# Reading an antibody interface on phosphoribosyl-ATP pyrophosphatase

The surface this antibody Fv covers on Pseudomonas putida phosphoribosyl-ATP pyrophosphatase is mostly helical. It includes a broad acidic face, a cluster of lysines, a hydrophobic patch and a serine-bearing loop.

Target sequence: MSDTLNRLAEVLEERKQAAPDSSYVASLYHKGLNKILEKLGEESVETIIAAKDAQISKDYSDVIYETADLWFHSLVMLSALGQHPQAVLDELERRFGLSGHDEKAARQPSA

Starting design: VH: QVQLVQSGAEVKKPGASVKVSCKAFGYTFTTYKIHWVRQAPGQGLEWVGWIRPKSGGTNYAQKFQGRVTMTRDTSISTAYMELSRLRSDDTAVYYCARDVYTIDTRRNFAYWGQGTMVTVSS VL: DIQMTQSPSSVSASVGDRVTIACRASQSKDDDFNWYQQRPGKAPQLLIYAAAILASGVPSRFSGSGSGTDFTLTINSLQPEDFATYYCQQAYPSLATFGGGTKLEIK

Folding the sequences together gives this model.
Amino acid sequence: MSDTLNRLAEVLEERKQAAPDSSYVASLYHKGLNKILEKLGEESVETIIAAKDAQISKDYSDVIYETADLWFHSLVMLSALGQHPQAVLDELERRFGLSGHDEKAARQPSA
Amino acid sequence: QVQLVQSGAEVKKPGASVKVSCKAFGYTFTTYKIHWVRQAPGQGLEWVGWIRPKSGGTNYAQKFQGRVTMTRDTSISTAYMELSRLRSDDTAVYYCARDVYTIDTRRNFAYWGQGTMVTVSS
Amino acid sequence: DIQMTQSPSSVSASVGDRVTIACRASQSKDDDFNWYQQRPGKAPQLLIYAAAILASGVPSRFSGSGSGTDFTLTINSLQPEDFATYYCQQAYPSLATFGGGTKLEIK
């Protein structure tokens, strides 16, 4: 896992103890999971718009920016649910194993 | 300390062009957008556009498309805004501003230049 | 595009008064909502960010509130230095939109 994801997970955990009027993240925890989910949906739409705009402009800075914001709010959601981003990385790694290594093994047992 | 220092006042005739500079201090110039905002006498703030200093990429308000050009020189940490085919209603103070975005602050304009008065008179 | 409607356009008040300024966005994006103070002849200064968080050095008599499309700035117990023009702003990745401003004048 990249150092950035670890550092971000630590900061998000720390913000659970911060005053809601001192930090955006702390205000999200105070408002609760439904507000966090609302933000996640909004950032999904913003990311889609940025990607469509980049097809025309050939400037990808905004799509990277909005994708980072989408990832960020996903991490806030996971933290609010007591989950670490490593759990997501582990699931993605499991899928690599199924797509590459295990196809031959899965087809052979019937013989 | 983050500081934005703009070029001095300009007096221009209608039809001319003006180029305003904004020199950045106290941070890595290529990391943040520079926005330009203008304010006609007695009027409100009007966003003109932004430039990304690293790439040179720009985005302009539709009202200024075709008349404004934003550039930068990263070797001297300076952004520029050029407005062409000036009209009397382009008379305004022109500000540069740096955006800020962090996990705690969201997007805002925390740092502003001192402003550059551009007067367009016949 | 998102429009910002700010009201009132001006207000006359005395030192010690409480003043509330309203701003309405045409669409909801309350997390990127800011307030700026501008004294005559000066550049705007960030006053409140993220709808409700005071910028560094801003006195506690200022407060911001609101969500969705409706936001307010409140100044409790006005001081002489608070007579200025106030602007709301909604910021987006690709652009920013300012309200029309509210001029706060001494009565």

None of these binders was made or assayed, and all structures and outcomes are computed. Numbering is sequential along each chain. Binder residues carry VH or VL, and all others belong to the target. Each candidate is compared with the template, the best design so far.

## CDR-H3 and the neighbouring VL loops

Problem: What happens when the starting design receives VH Tyr101Pro/Ile103Gly and VL Ile53Gln?

Solution: The candidate ranks far lower. In the template, VH Tyr101 lies against Tyr65 and hydrogen-bonds to Asp69, VH Ile103 covers Leu8, Val11 and Phe72, and VL Ile53 meets Ser22 and Ser23. The candidate cannot be placed reliably, so its contacts are unknown. Stripping two large side chains from CDR-H3 is a plausible cause.

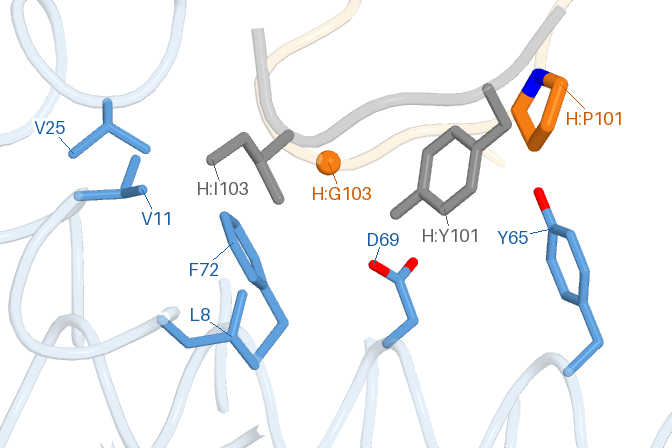
VH Tyr101Pro/Ile103Gly, with old side chains gray and new ones orange, near target Leu8, Val11, Tyr65, Asp69 and Phe72 in blue. Throughout, dashed lines are the polar contacts of just the one model drawn; the text follows the consensus of the predictions, so the two can differ.

Problem: How does VH Arg106Pro with VL Asp32Lys/Pro93Arg fare?

Solution: It is predicted to bind far more tightly and becomes the template. The pose shifts. VH Pro106 still touches Tyr24 but gives up the arginine's salt bridges to Glu43 and Asp69. VL Lys32 takes these over, where aspartate had no stable contact. VL Arg93 trades proline's contacts with Tyr65 and Glu66 for a Glu46 salt bridge and packing against Ile49. The VL cations probably suit this acidic face, although no single replacement can take the credit.

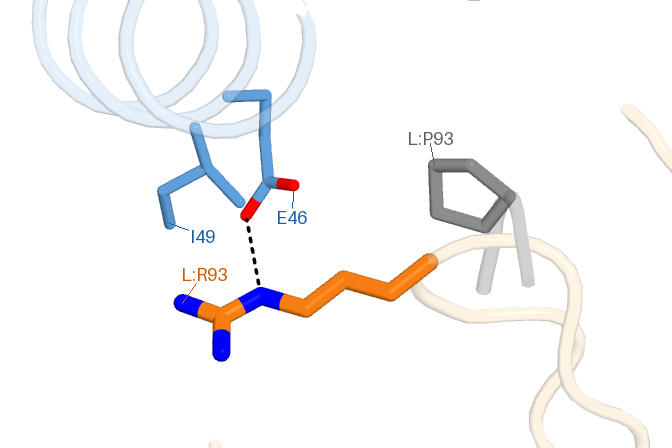
VL Pro93Arg near Glu46 and Ile49, with the old binder overlaid on the new pose.

Problem: What should we expect of VL Asp30Ser/Ala52Ser?

Solution: The predicted effect is negative. VL Asp30 pairs with Lys31, Lys35 and Lys39, whereas serine only grazes the last two. VL position 52 hardly reaches Asp21 either way, so the lost charge beside the lysines is the likelier cause.

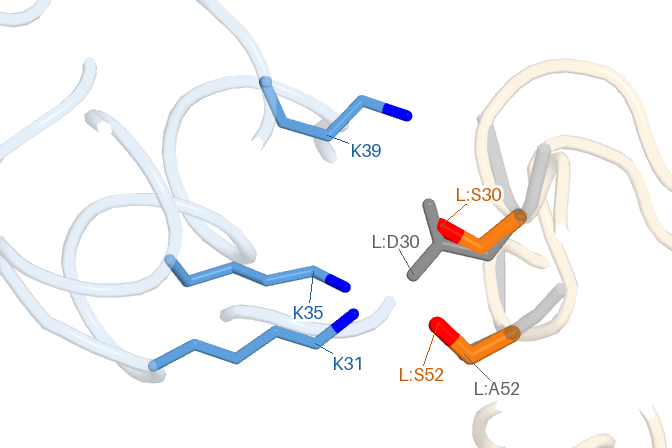
VL Asp30Ser/Ala52Ser, shown with Lys31, Lys35 and Lys39.

Problem: Where does VL Lys29Asn/Ile53Ala/Arg93Leu rank?

Solution: It ranks lower. At VL position 29, salt bridges to Glu42 and Glu46 give way to a hydrogen bond with Glu46. VL Leu93 touches Glu46 and Ile49 but cannot pair charges. VL Ala53 reaches only Ser23, where isoleucine spanned Asp21 through Tyr24. Any of these losses may contribute.

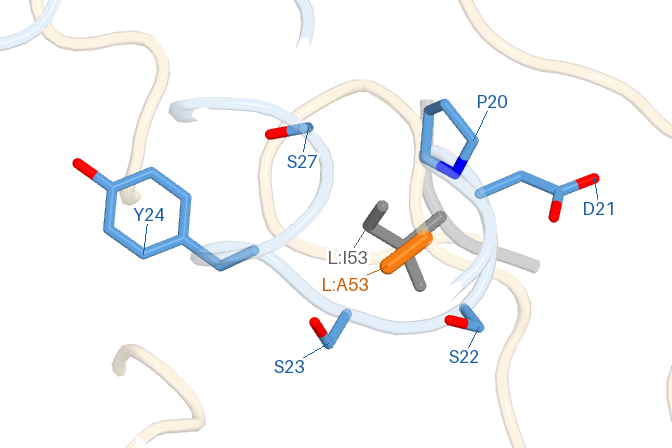
VL Ile53Ala beside the stretch from Pro20 to Tyr24.

Problem: And VH Arg52His/Ile103Val with VL Ile53His?

Solution: This combination is expected to reduce affinity. VH His52 stays against Ser61 but lacks arginine's salt bridges to Asp59 and Asp62. The shorter VH Val103 loosens the contact with Leu8, and VL His53 retains only Tyr24. Their separate costs are unknown.

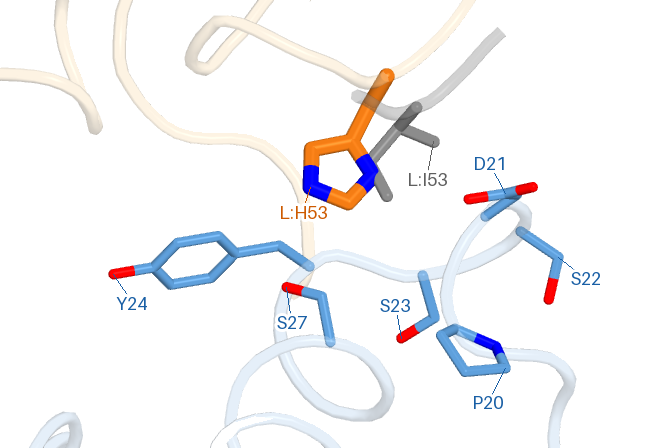
VL Ile53His near Asp21, Ser22, Ser23 and Tyr24.

## Around Glu46 and Tyr24

Problem: What does VL Arg93Phe do alone?

Solution: Weaker binding is predicted. The ring contacts Glu46, Ile49, Ala50 and Glu66, but arginine's salt bridge to Glu46 disappears, as does the hydrogen bond from VL Tyr92 to that glutamate. Among these carboxylates, broader packing apparently cannot replace positive charge.

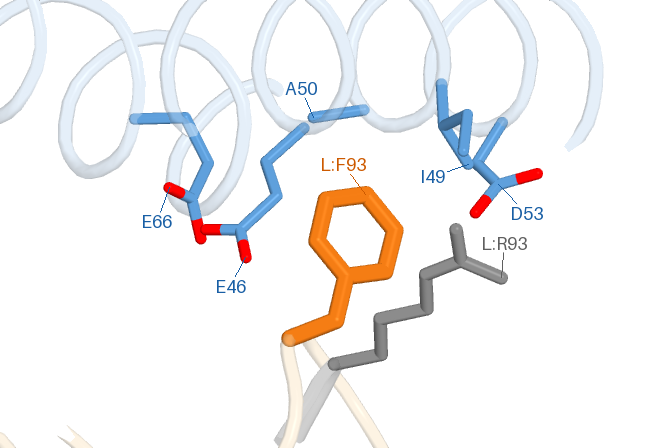
VL Arg93Phe among Glu46, Ile49, Ala50, Asp53 and Glu66.

Problem: What does VL Ile53Val do alone?

Solution: It is expected to enhance affinity, and the template adopts it. Valine, one carbon smaller, keeps Ser22 and Ser23 while losing Asp21 and Tyr24 in this model. A compact branched side chain may fit the loop more comfortably, but the contacts do not explain the gain.

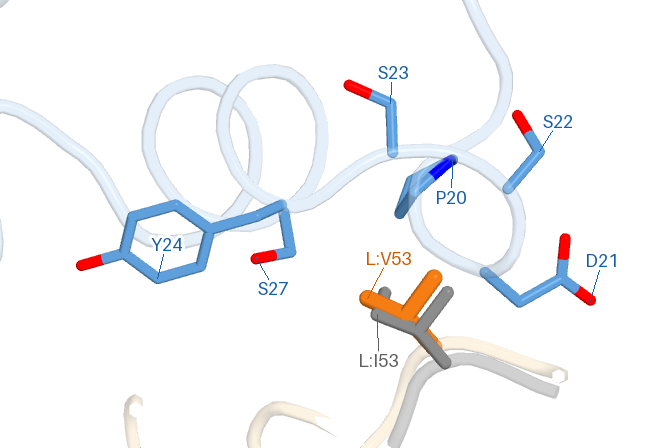
VL Ile53Val beside Asp21, Ser22, Ser23 and Tyr24.

Problem: How does VH Arg107Tyr with VL Lys29Arg compare?

Solution: It ranks below the template. VH Tyr107 merely brushes Tyr65, on which arginine rested. VL Arg29 adds salt bridges with Glu42 and Glu43 to the existing one with Glu46, but approaches the positive Lys39. Elsewhere, the bridges from VH Lys33 to Asp62 and VL Arg93 to Asp53 are lost. New charge pairs need not yield a net gain.

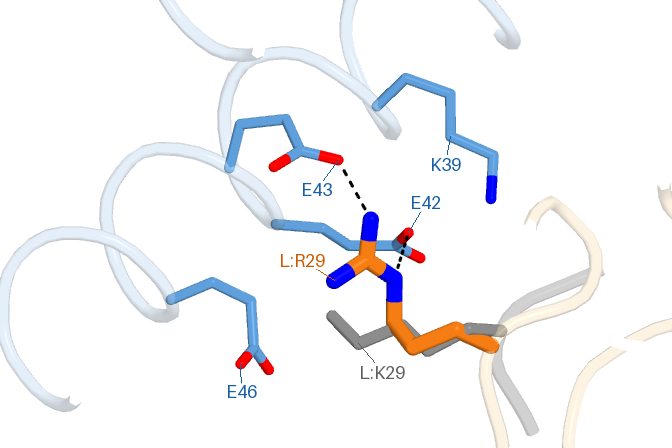
VL Lys29Arg near Lys39, Glu42, Glu43 and Glu46.

Problem: What follows from VL Ala50Val?

Solution: The replacement is predicted to be severely damaging. Both side chains touch Tyr24, but with valine present, VH Asp104 loses its packing on Ser23 and its hydrogen bond to the Tyr24 backbone. The added bulk may disturb how this segment sits against CDR-H3.

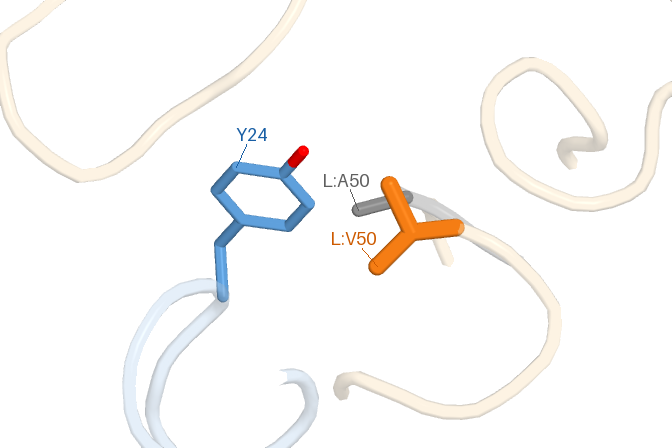
VL Ala50Val next to Tyr24.

Problem: What about VH Pro106Tyr with VL Asp30Asn?

Solution: The candidate is predicted to bind far more weakly. VH Tyr106 keeps the Tyr24 contact and adds hydrogen bonds to Lys39 and Glu43, while VL Asn30 exchanges a Lys35 salt bridge for a Glu38 hydrogen bond. The pose moves, separating VH Lys33 from Asp62 and VH Arg52 from Asp59. The larger ring, the lost charge or both could be responsible.

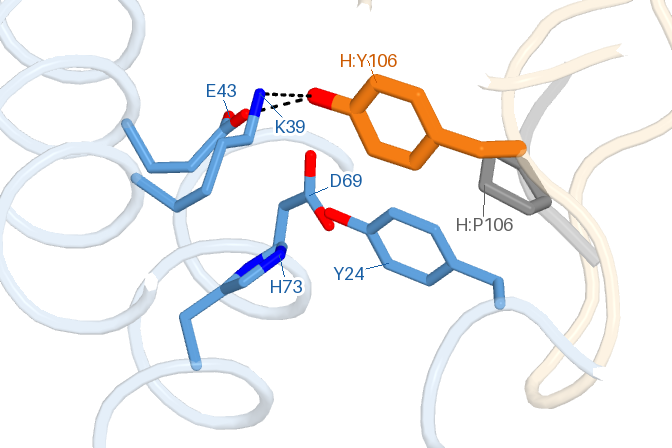
VH Pro106Tyr with Tyr24, Lys39, Glu43, Asp69 and His73.

## Around Arg15 and the hydrophobic patch

Problem: Where does VH Ile103Leu/Asp104Leu with VL Tyr92Ala land?

Solution: It ranks far lower. VH Asp104 forms a salt bridge with Arg15 and hydrogen bonds with Ser23 and the backbone of Tyr24 and Val25. Leucine abandons these for Val11 and Phe72. VH Leu103 still meets Leu8, while VL Ala92 loses tyrosine's hydrogen bond to Glu46. The lost polar network is a suspect, but this candidate cannot isolate it.

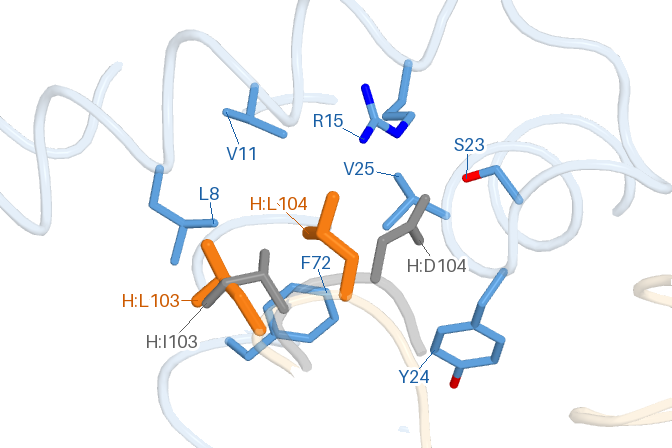
VH Ile103Leu/Asp104Leu among Leu8, Val11, Arg15, Ser23 and Phe72.

Problem: How does VH Asp104Trp fare by itself?

Solution: The predicted effect is strongly negative. Tryptophan spreads over Leu8, Val11, Leu12, Arg15 and Phe72 but makes none of aspartate's polar bonds. As with leucine, hydrophobic contact seems a poor substitute for a small carboxylate that can satisfy both an arginine and backbone amides.

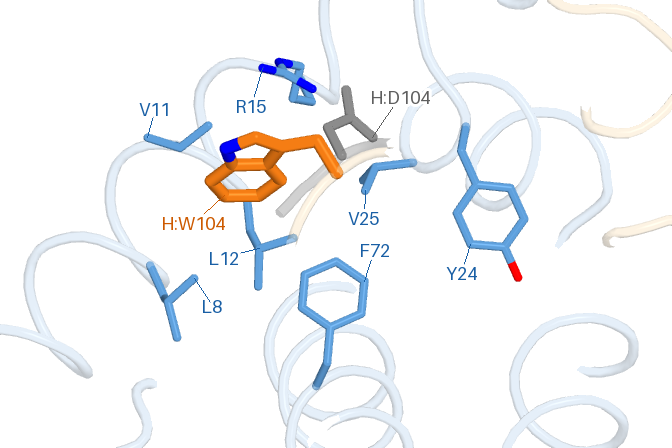
VH Asp104Trp among Leu8, Val11, Leu12, Arg15 and Phe72.

## The charged helical face

Problem: What is the effect of VL Asp31Thr?

Solution: Affinity is expected to fall. VL Asp31 pairs with Lys39 despite lying near the acidic Glu42, Glu43 and Asp69. Threonine removes that repulsion and still packs against Tyr24 and Lys39, but offers the lysine a hydrogen bond in place of a salt bridge. VL Lys32 also leaves Glu43 and Asp69 for Glu46, suggesting that the aspartate helps organize nearby charges.

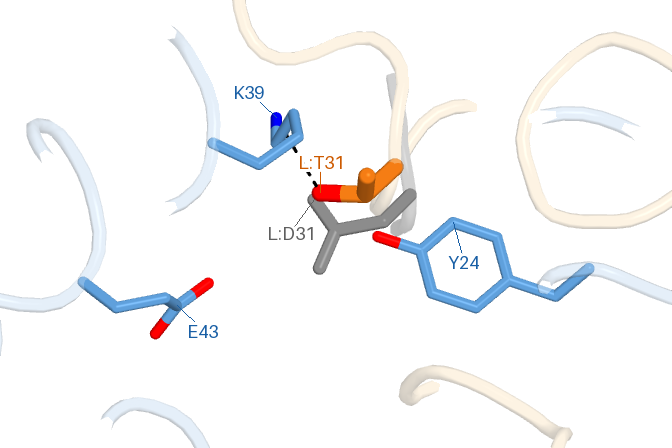
VL Asp31Thr near Tyr24, Lys39 and Glu43.

Problem: What comes of VH Arg107Ile with VL Tyr92His?

Solution: The pair is predicted to be advantageous and enters the template. VH Ile107 has little of arginine's contact with Tyr65, and VL His92 preserves the hydrogen bond to Glu46. VL Arg93 leaves Ile49, reaches Ala50 and pairs with Asp62, which VH Lys33 releases. Removing a cation may let VL Arg93 settle differently, though neither replacement is tried alone.

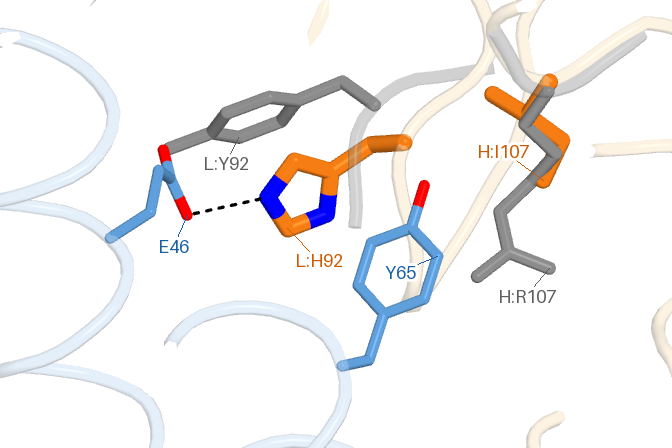
VH Arg107Ile and VL Tyr92His with Glu46 and Tyr65.

## The whole interface

The best design carries VH Arg106Pro/Arg107Ile and VL Asp32Lys/Ile53Val/Tyr92His/Pro93Arg. It ranks far higher than the start, and its interface is predicted with confidence.

Final design: VH: QVQLVQSGAEVKKPGASVKVSCKAFGYTFTTYKIHWVRQAPGQGLEWVGWIRPKSGGTNYAQKFQGRVTMTRDTSISTAYMELSRLRSDDTAVYYCARDVYTIDTPINFAYWGQGTMVTVSS VL: DIQMTQSPSSVSASVGDRVTIACRASQSKDDKFNWYQQRPGKAPQLLIYAAAVLASGVPSRFSGSGSGTDFTLTINSLQPEDFATYYCQQAHRSLATFGGGTKLEIK

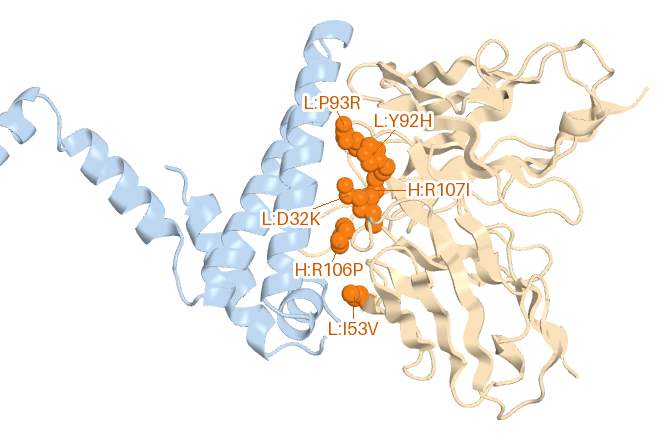
The final complex, with the target pale blue, the binder pale orange and side chains that differ from the start as orange spheres.

What, then, does this target want? The predictions favor charges matched to each patch: VH Asp104 for Arg15 and the backbone of Tyr24 and Val25, VL Asp30 and VL Asp31 for the lysines, and VL Arg93, VL Lys29 and VH Arg52 for the acidic face. VL His92 adds a hydrogen bond to Glu46. The role of VL Lys32 is less certain, since its salt bridges are not among the final contacts.

Around Tyr24 and the adjoining loop, the predictions favor compact side chains: VL Ala50, VL Val53 and VH Pro106. VH Tyr101 and VH Ile103 supply packing on Tyr65 and Leu8, though neither is varied alone. The models argue against enlarging VL Ala50, neutralizing VL Asp30 or VL Asp31, and trading the charge of VH Asp104 or VL Arg93 for hydrophobic surface.